Substitutions in a nanobody modelled against a DUF4242 domain-containing protein

The target was a DUF4242 domain-containing protein from Actinomycetes: MYLAIVTLVPGAATPRQPIDEQVLVDVLWTRVTPTDRIEHISTAVSADVIELGFYVHAENRREADRAARSIGDRACGTVPVLREWRPAPGARDQ

The starting nanobody, numbered sequentially along its chain, was: QVQLQESGGGLVQPGGSLRLSCAASGTSDGLIAMGWYRQAPGKERELVASIRLRDRTKYAESVEGRFTISRDNVKNTLYLQMNSLKPEDTAMYYCRDLVSLSWGQGTQVTVSS

Folding the sequences together gives this model.
């Protein structure tokens, strides 16, 4: 099992509405499919950053990170509470 | 855009019952997390009941045991069954979608002799 983290940052406009973390977790579950193999979801919300933690039953780290990023992309594209947020650019090596 | 329309309010005697409905439209996800709020004259709007994924419910202490929140995801409708109504339950009742943070327009409930 792997913990994969997706970091969200504000988009072009900074959201002002508070985010209820329990509701956020519920919404994230509606973006998960059985093939994602998600065991658990955790969140950490601050003014400038949202961290989404996915516990993934994947074959390896790369597969887990890919699954988590896919869920994050689907959520940001379709979920009203996250519409002003986007996944952070992939800054793996720098 | 989520739109919410409440109905079912009215005048009722103490000890009576009412069932409020909230029809939701414009949601692609259905009713994931919803709440009923109320506002009495001169008071702040307060949470009465909420329902989340897997039917996880929460109630204000003042209504627990008397009110029941429920939903029908086929009809995209949220309900509040209000039993054993008291004069202090008199308020404007509002439906809220907790995902979009949208409010309905409200329905008046008045409990008096």
């Amino acid at each position: 099992m792997y913990l994969a983290i997706v970091t969200l940052v504000p988009g072009a406009a900074t959201p002002r509405q508070p985010i209820d973390e329990q509701v956020l977790v519920d919404v994230l579950w509606t973006r998960v499919t059985p093939t994602d193999r998600i065991e658990h979801i955790s969140t950490a919300v601050s003014a400038d950053v949202i961290e989404l933690g996915f516990y993934v039953h994947a074959e390896n780290r790369r597969e887990a990170d890919r699954a988590a990023r896919s869920i994050g992309d689907r959520a940001c594209g379709t979920v009203p509470v996250l519409r002003e947020w986007r996944p952070a650019p992939g800054a793996r090596d720098q | 855009q989520v739109q919410l329309q409440e109905s079912g309010g009215g005048l009722v005697q103490p000890g009576g019952s009412l069932r409020l409905s909230c029809a939701a439209s414009g949601t692609s996800d259905g009713l994931i997390a919803m709440g009923w709020y109320r506002q009495a004259p001169g008071k702040e709007r307060e949470l009465v009941a909420s329902i989340r994924l897997r039917d996880r419910t929460k109630y204000a202490e003042s209504v627990e045991g008397r009110f029941t929140i429920s939903r029908d995801n086929v009809k995209n409708t949220l309900y509040l069954q209000m039993n054993s109504l008291k004069p202090e339950d008199t308020a404007m009742y509002y439906c809220r979608d907790l995902v979009s943070l949208s409010w309905g327009q409200g329905t008046q409930v008045t409990v008096s002799s």

All structures and binding outcomes were computed, and none was measured.

1. Once p.Ser28Asp, p.Leu53Tyr and p.Val99Ala were introduced into the starting binder, the predicted interaction weakened. Leu53 in CDR2 had rested on target Asp26 and hydrogen-bonded to it through its own backbone. Val99 in CDR3 had touched target Val27, while Ser28 in CDR1 had no consistent partner. The design could not be placed reliably, so the cause was unresolved, and the starting binder remained the parent sequence.

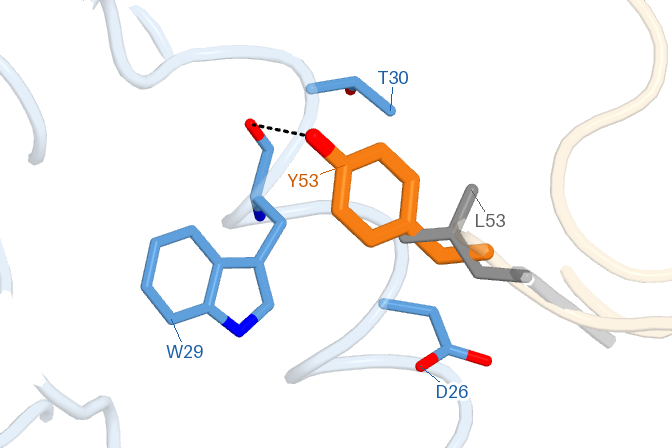
Substitution p.Leu53Tyr beside target Asp26, Trp29 and Thr30, with the old side chain gray, the new one orange and target residues blue. Here and below, any dashes link polar atoms that lie close in one sampled model; the text follows the consensus of the predictions, so the two can differ.

2. Predicted binding, given p.Arg52His and p.Ser100Tyr, rose. In CDR2, Arg52 had formed a salt bridge with target Asp26 and a hydrogen bond to the Gln22 backbone. The more compact His52 lay against both helix residues and hydrogen-bonded to Asp26. In CDR3, Ser100 had only grazed target Pro80, whereas Tyr100 packed against it, a common pairing of rings. Binder Val99 also gained target Val79, although binder Ile32, Ala33 and Leu101 lost their packing against target Val27, Val23 and Gln17, respectively. Both substitutions entered the parent sequence, sharing the credit.

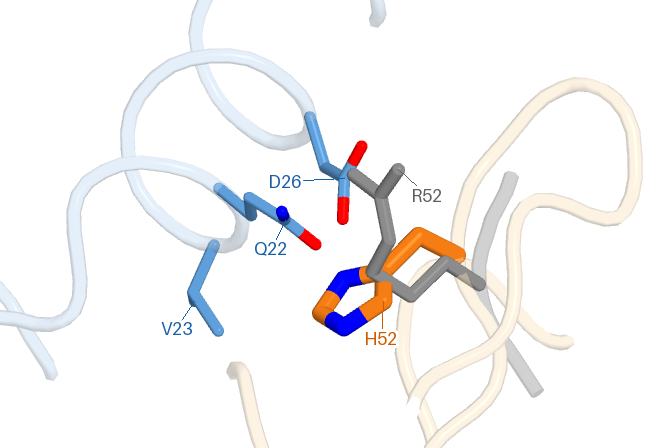
Substitution p.Arg52His with target Gln22, Val23 and Asp26.

3. The pair p.Ile32Leu and p.Leu98Gly was predicted to be strongly affinity-reducing. Ile32 in CDR1 had covered target Asp26 and Thr30, and Leu98 in CDR3 had met Val23, all on one helical face. No dependable complex emerged. Leucine moves the side-chain branch and glycine removes the side chain altogether, so either could have spoiled the fit. Neither was kept.

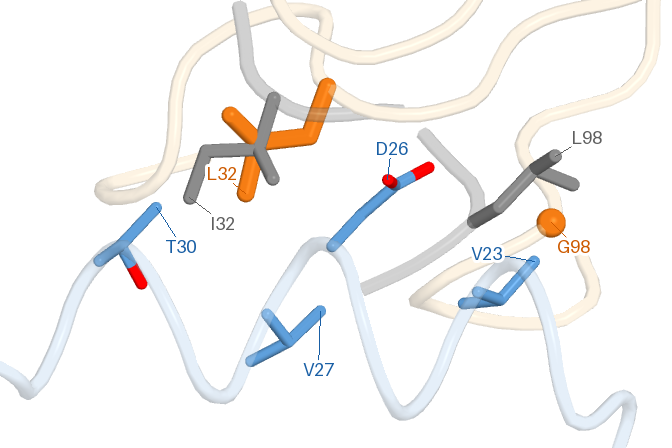
Substitutions p.Ile32Leu and p.Leu98Gly with target Val23, Asp26, Val27 and Thr30.

4. The mutant carrying p.Ala33Phe, p.Leu98Ile and p.Tyr100Phe was expected to bind far less avidly than the parent sequence. Ala33 in CDR1 had brushed target Val23 and Asp26, while Leu98 and Tyr100 had engaged target Val23 and Pro80. A phenyl ring so near the helix may have caused crowding, but the model was too uncertain to show this. The design was dropped.

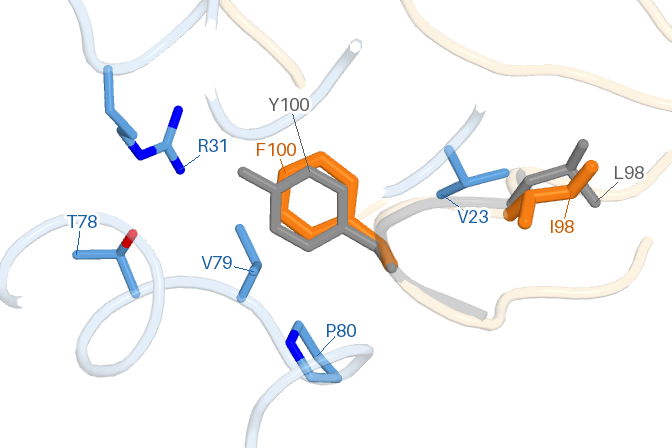
Substitutions p.Tyr100Phe and p.Leu98Ile, laid onto the parent's pose, with target Val23, Arg31, Thr78, Val79 and Pro80.

5. The variant with p.Arg56Leu and p.Tyr100Phe was likely to bind about as well as the parent sequence. Leu56 in CDR2 settled against target Gln22, which arginine had only skimmed. Phe100 had just light contact with target Thr78 and Pro80, looser than tyrosine's hold on Pro80. A small gain and loss may have cancelled, and the parent sequence stood. This also suggested that Phe100 was not the main problem in design 4.

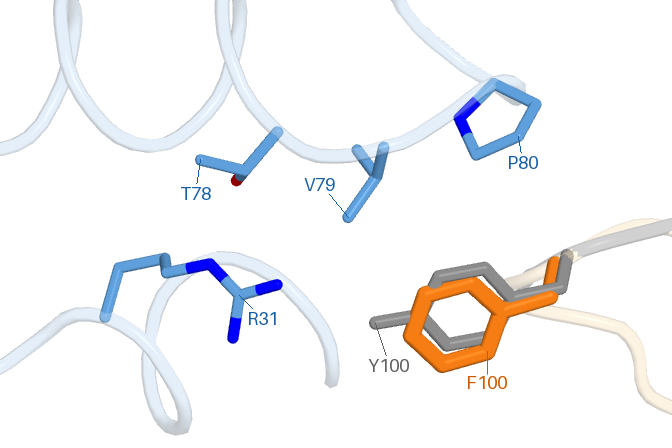
Substitution p.Tyr100Phe with target Arg31, Thr78, Val79 and Pro80.

6. The modelled effect of p.Asp29Phe and p.Val99Thr on target engagement was a large reduction. Asp29 in CDR1 had formed a salt bridge with target Arg31, which phenylalanine cannot do. Val99 had lain against target Val27 and Val79, nonpolar neighbours poorly suited to threonine's hydroxyl. With no trustworthy structure, either explanation remained possible, and both substitutions were discarded.

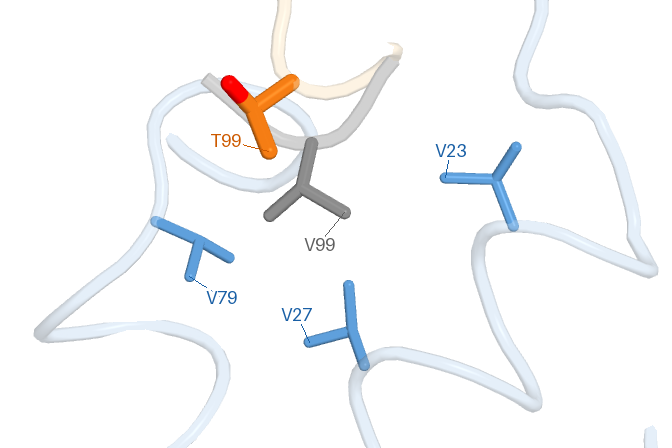
Substitution p.Val99Thr, laid onto the parent's pose, with target Val23, Val27 and Val79.

7. Once p.Tyr100Trp and p.Leu101Ser were introduced, the computed interaction weakened. Both original CDR3 residues had leaned on Pro80 in a target loop. Tryptophan needs more room and serine offers little nonpolar surface, so this contact may have suffered, though the binding arrangement was uncertain. The parent sequence was retained.

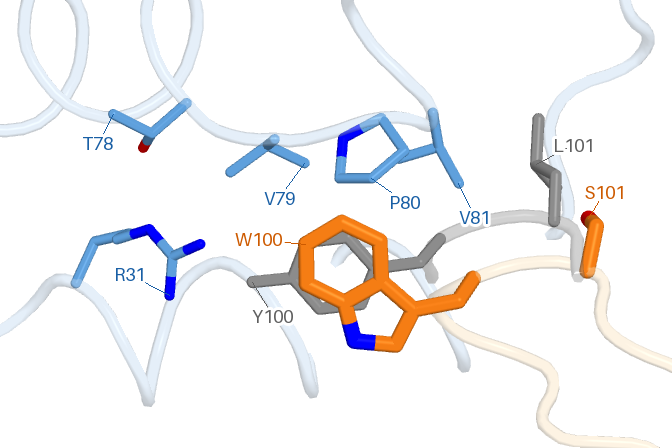
Substitutions p.Tyr100Trp and p.Leu101Ser with target Arg31, Thr78, Val79, Pro80 and Val81.

8. Predicted binding, given p.Ala33Lys and p.Tyr100Asn, dropped sharply. Lysine might seem a natural partner for nearby target Asp26, but it is much longer than the alanine that had sat there. Asparagine also removed the ring lying on target Pro80. No convincing complex was obtained to distinguish these possible costs, and neither substitution was kept.

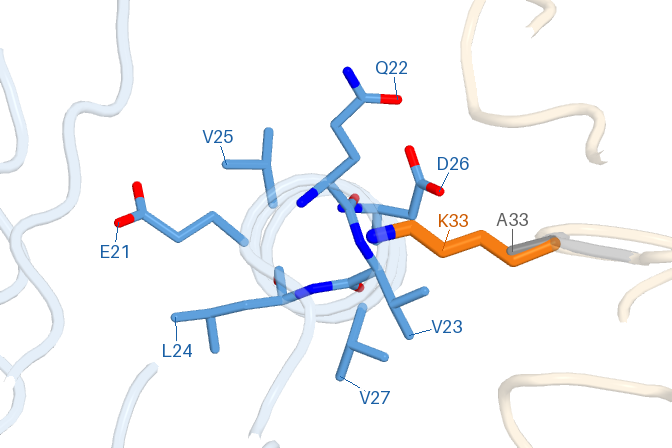
Substitution p.Ala33Lys, laid onto the parent's pose, with target residues Glu21 through Val27.

9. Together, p.Ile32Phe and p.Leu53Ile were predicted to be strongly affinity-reducing. Both original residues had pressed against target Asp26, with Ile32 also reaching Thr30. The replacements stayed hydrophobic but differed in bulk or branching, which suggested that shape mattered here. The design lacked a reliable placement and was set aside.

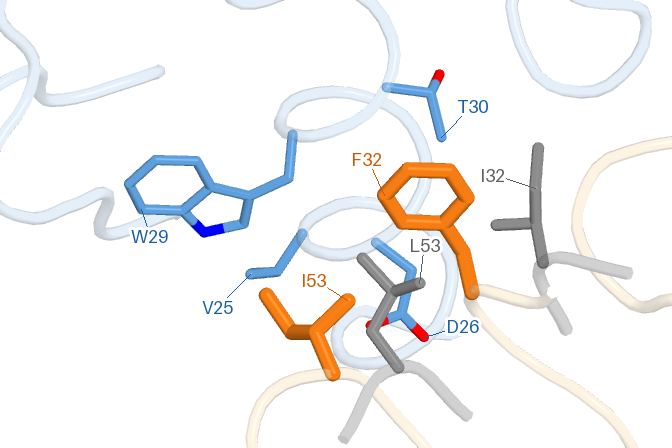
Substitutions p.Leu53Ile and p.Ile32Phe with target Val25, Asp26, Trp29 and Thr30.

10. The mutant with p.Asp29Tyr and p.Lys58Arg was expected to bind far less avidly than the parent sequence. Asp29 had paired with target Arg31, and Lys58 in CDR2 with Asp20 in a target loop. Arginine preserved the positive charge while tyrosine removed the negative one, making position 29 the likelier cause. The unresolved complex could not confirm this, and the parent sequence stayed.

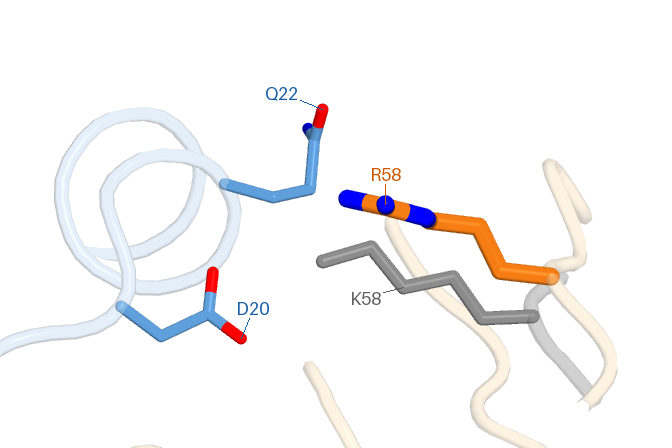
Substitution p.Lys58Arg with target Asp20 and Gln22.

11. The variant combining p.Ile32Pro, p.Leu53Ile and p.Val99Asn was likely to bind much less avidly than the parent sequence. The original residues had touched target Asp26, Thr30, Val27 and Val79 between them. Proline could have distorted CDR1, isoleucine altered the shape facing Asp26, and asparagine brought an amide to a nonpolar patch. No credible arrangement was found, and none was carried forward.

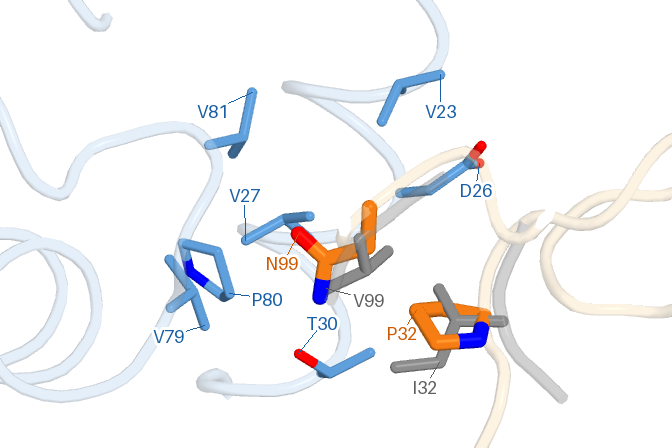
Substitutions p.Val99Asn and p.Ile32Pro with target Val23, Asp26, Val27, Thr30, Val79, Pro80 and Val81.

12. The modelled effect of p.Ser28Ile and p.Val99Leu on target engagement was a large improvement. Position 28 still had no lasting target contact. Leu99 kept valine's contacts with target Val27 and Val79 and added a hydrogen bond between its backbone and that of Val81. Binder Ala33 now packed against target Asp26, Leu53 reached target Trp29, and Tyr100 hydrogen-bonded to target Arg31. The longer leucine may have seated CDR3 better, although an indirect contribution from Ile28 could not be excluded. Both joined the parent sequence.

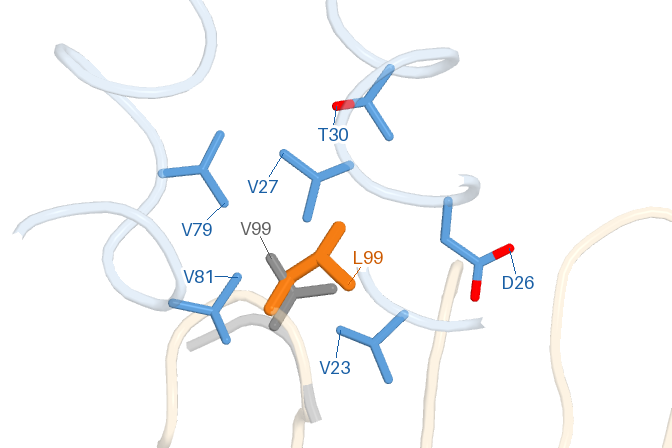
Substitution p.Val99Leu with target Val23, Asp26, Val27, Thr30, Val79 and Val81.

13. Once p.Asp29Leu, p.Leu53Arg and p.Leu98Tyr were introduced, the predicted interaction weakened greatly. Leu29 still touched target Thr30 but lost the salt bridge to Arg31. Arg53 retained leucine's contacts with target Asp26 and Trp29 without gaining a salt bridge, and Tyr98 still met target Val23. However, binder Leu99 lost its backbone bond to Val81, and Tyr100 let go of Arg31 and Pro80. The disruption thus appeared to spread beyond the substituted residues, and the design was rejected.

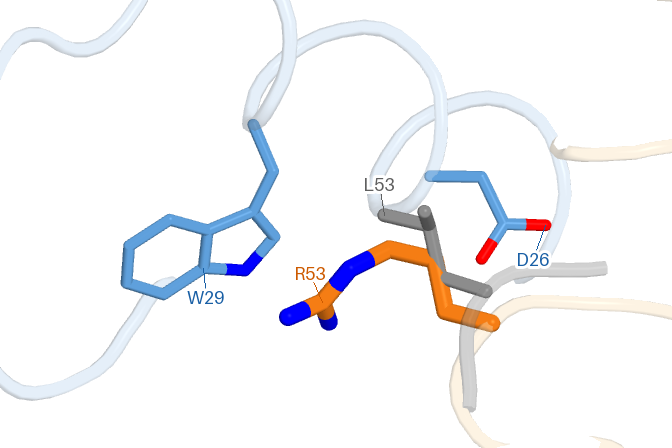
Substitution p.Leu53Arg with target Asp26 and Trp29.

14. Computed binding, given p.Leu53Asn and p.Leu99Asn, fell steeply. Leu53 had covered target Asp26 and Trp29, and Leu99 had met Val27 and Val79. Asparagine could in principle make the same backbone bonds, but its polar amide is a poor replacement for nonpolar packing. That remained an inference because no firm pose emerged. Both leucines stayed.

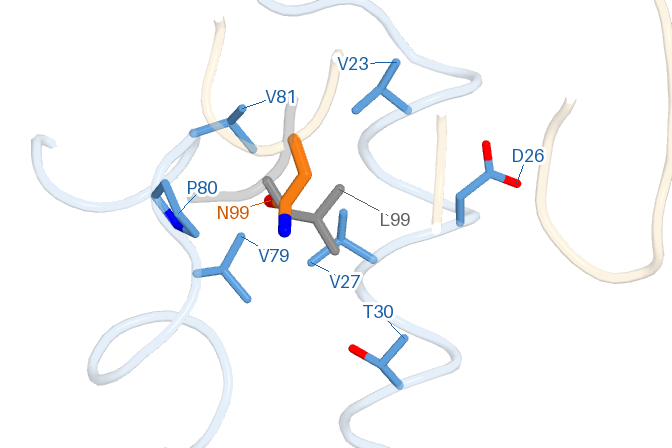
Substitution p.Leu99Asn with target Val23, Asp26, Val27, Thr30, Val79, Pro80 and Val81.

15. The set p.Ala33Ile, p.Arg56Tyr and p.Leu98Thr was predicted to be strongly affinity-reducing. Ala33 had fitted against target Asp26, Arg56 had by now packed against and hydrogen-bonded to target Gln22, and Leu98 had touched target Val23. The new contacts could not be read with confidence, but, as in designs 4 and 8, enlarging position 33 accompanied a large loss. The parent sequence was unchanged.

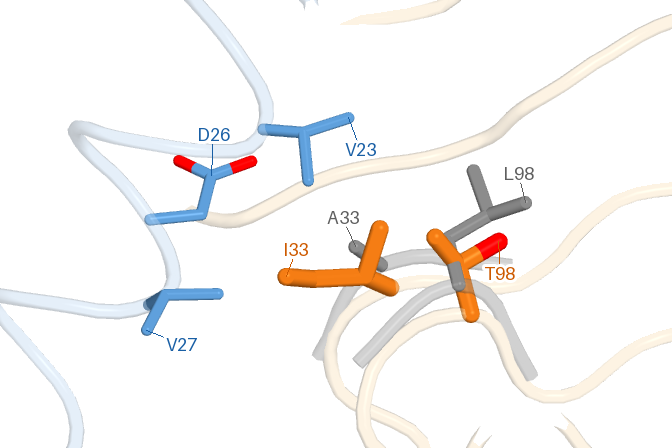
Substitutions p.Ala33Ile and p.Leu98Thr with target Val23, Asp26 and Val27.

16. The mutant with p.Ile32Val, p.Arg56Tyr and p.Leu98Thr was expected to bind more avidly than the parent sequence. Val32 kept the contacts with target Asp26 and Thr30, Thr98 still met Val23, and Tyr56 lay against Gln22 without arginine's hydrogen bond. These contacts did not explain the gain. Because design 15 shared Tyr56 and Thr98, Ile33 was the likely source of that design's loss, although position 32 also differed. All three substitutions were kept.

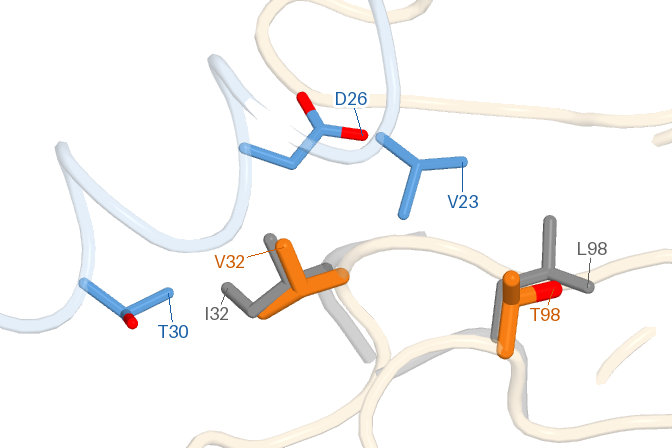
Substitutions p.Ile32Val and p.Leu98Thr with target Val23, Asp26 and Thr30.

Design 16 was the best overall, with a confidently modelled interface and far better predicted binding than the start. It carried p.Ser28Ile, p.Ile32Val, p.Arg52His, p.Arg56Tyr, p.Leu98Thr, p.Val99Leu and p.Ser100Tyr.

Its sequence was: QVQLQESGGGLVQPGGSLRLSCAASGTIDGLVAMGWYRQAPGKERELVASIHLRDYTKYAESVEGRFTISRDNVKNTLYLQMNSLKPEDTAMYYCRDTLYLSWGQGTQVTVSS

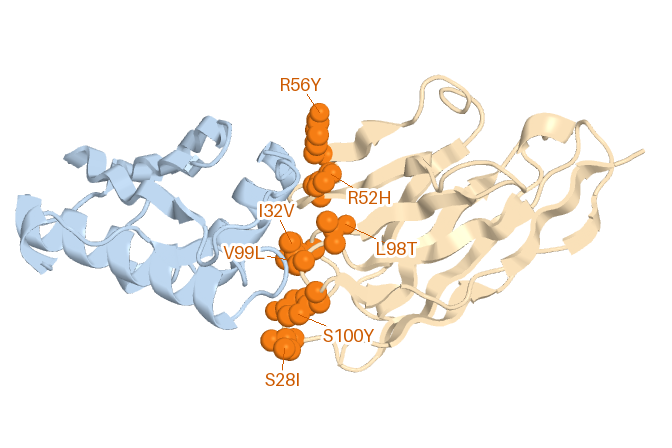
The whole final complex, with the target pale blue, the binder pale orange and side chains differing from the start shown as orange spheres.

The predictions favored a binder that closely fitted the target helix from Gln22 to Arg31 while holding the loop at Pro80 and Val81. Around target Asp26, they favored a compact, β-branched nonpolar residue at binder position 32, a small Ala33, a hydrogen-bonding His52 and Leu53, which also reached Trp29. In CDR3, they favored Leu99 against target Val27 with a backbone bond to Val81, Tyr100 spanning Pro80 and Arg31, and Leu101 on the loop. Binder Asp29 and Lys58 supplied charges complementary to target Arg31 and Asp20. Binder position 56 accepted varied side chains beside target Gln22, and position 98 accepted leucine or threonine against Val23.

The predictions argued against bulk at binder position 33, loss of the acid at 29, smaller or polar residues at 99, and replacement of Leu53. Every such design carried other substitutions, so these cautions rested on recurring patterns rather than isolated effects.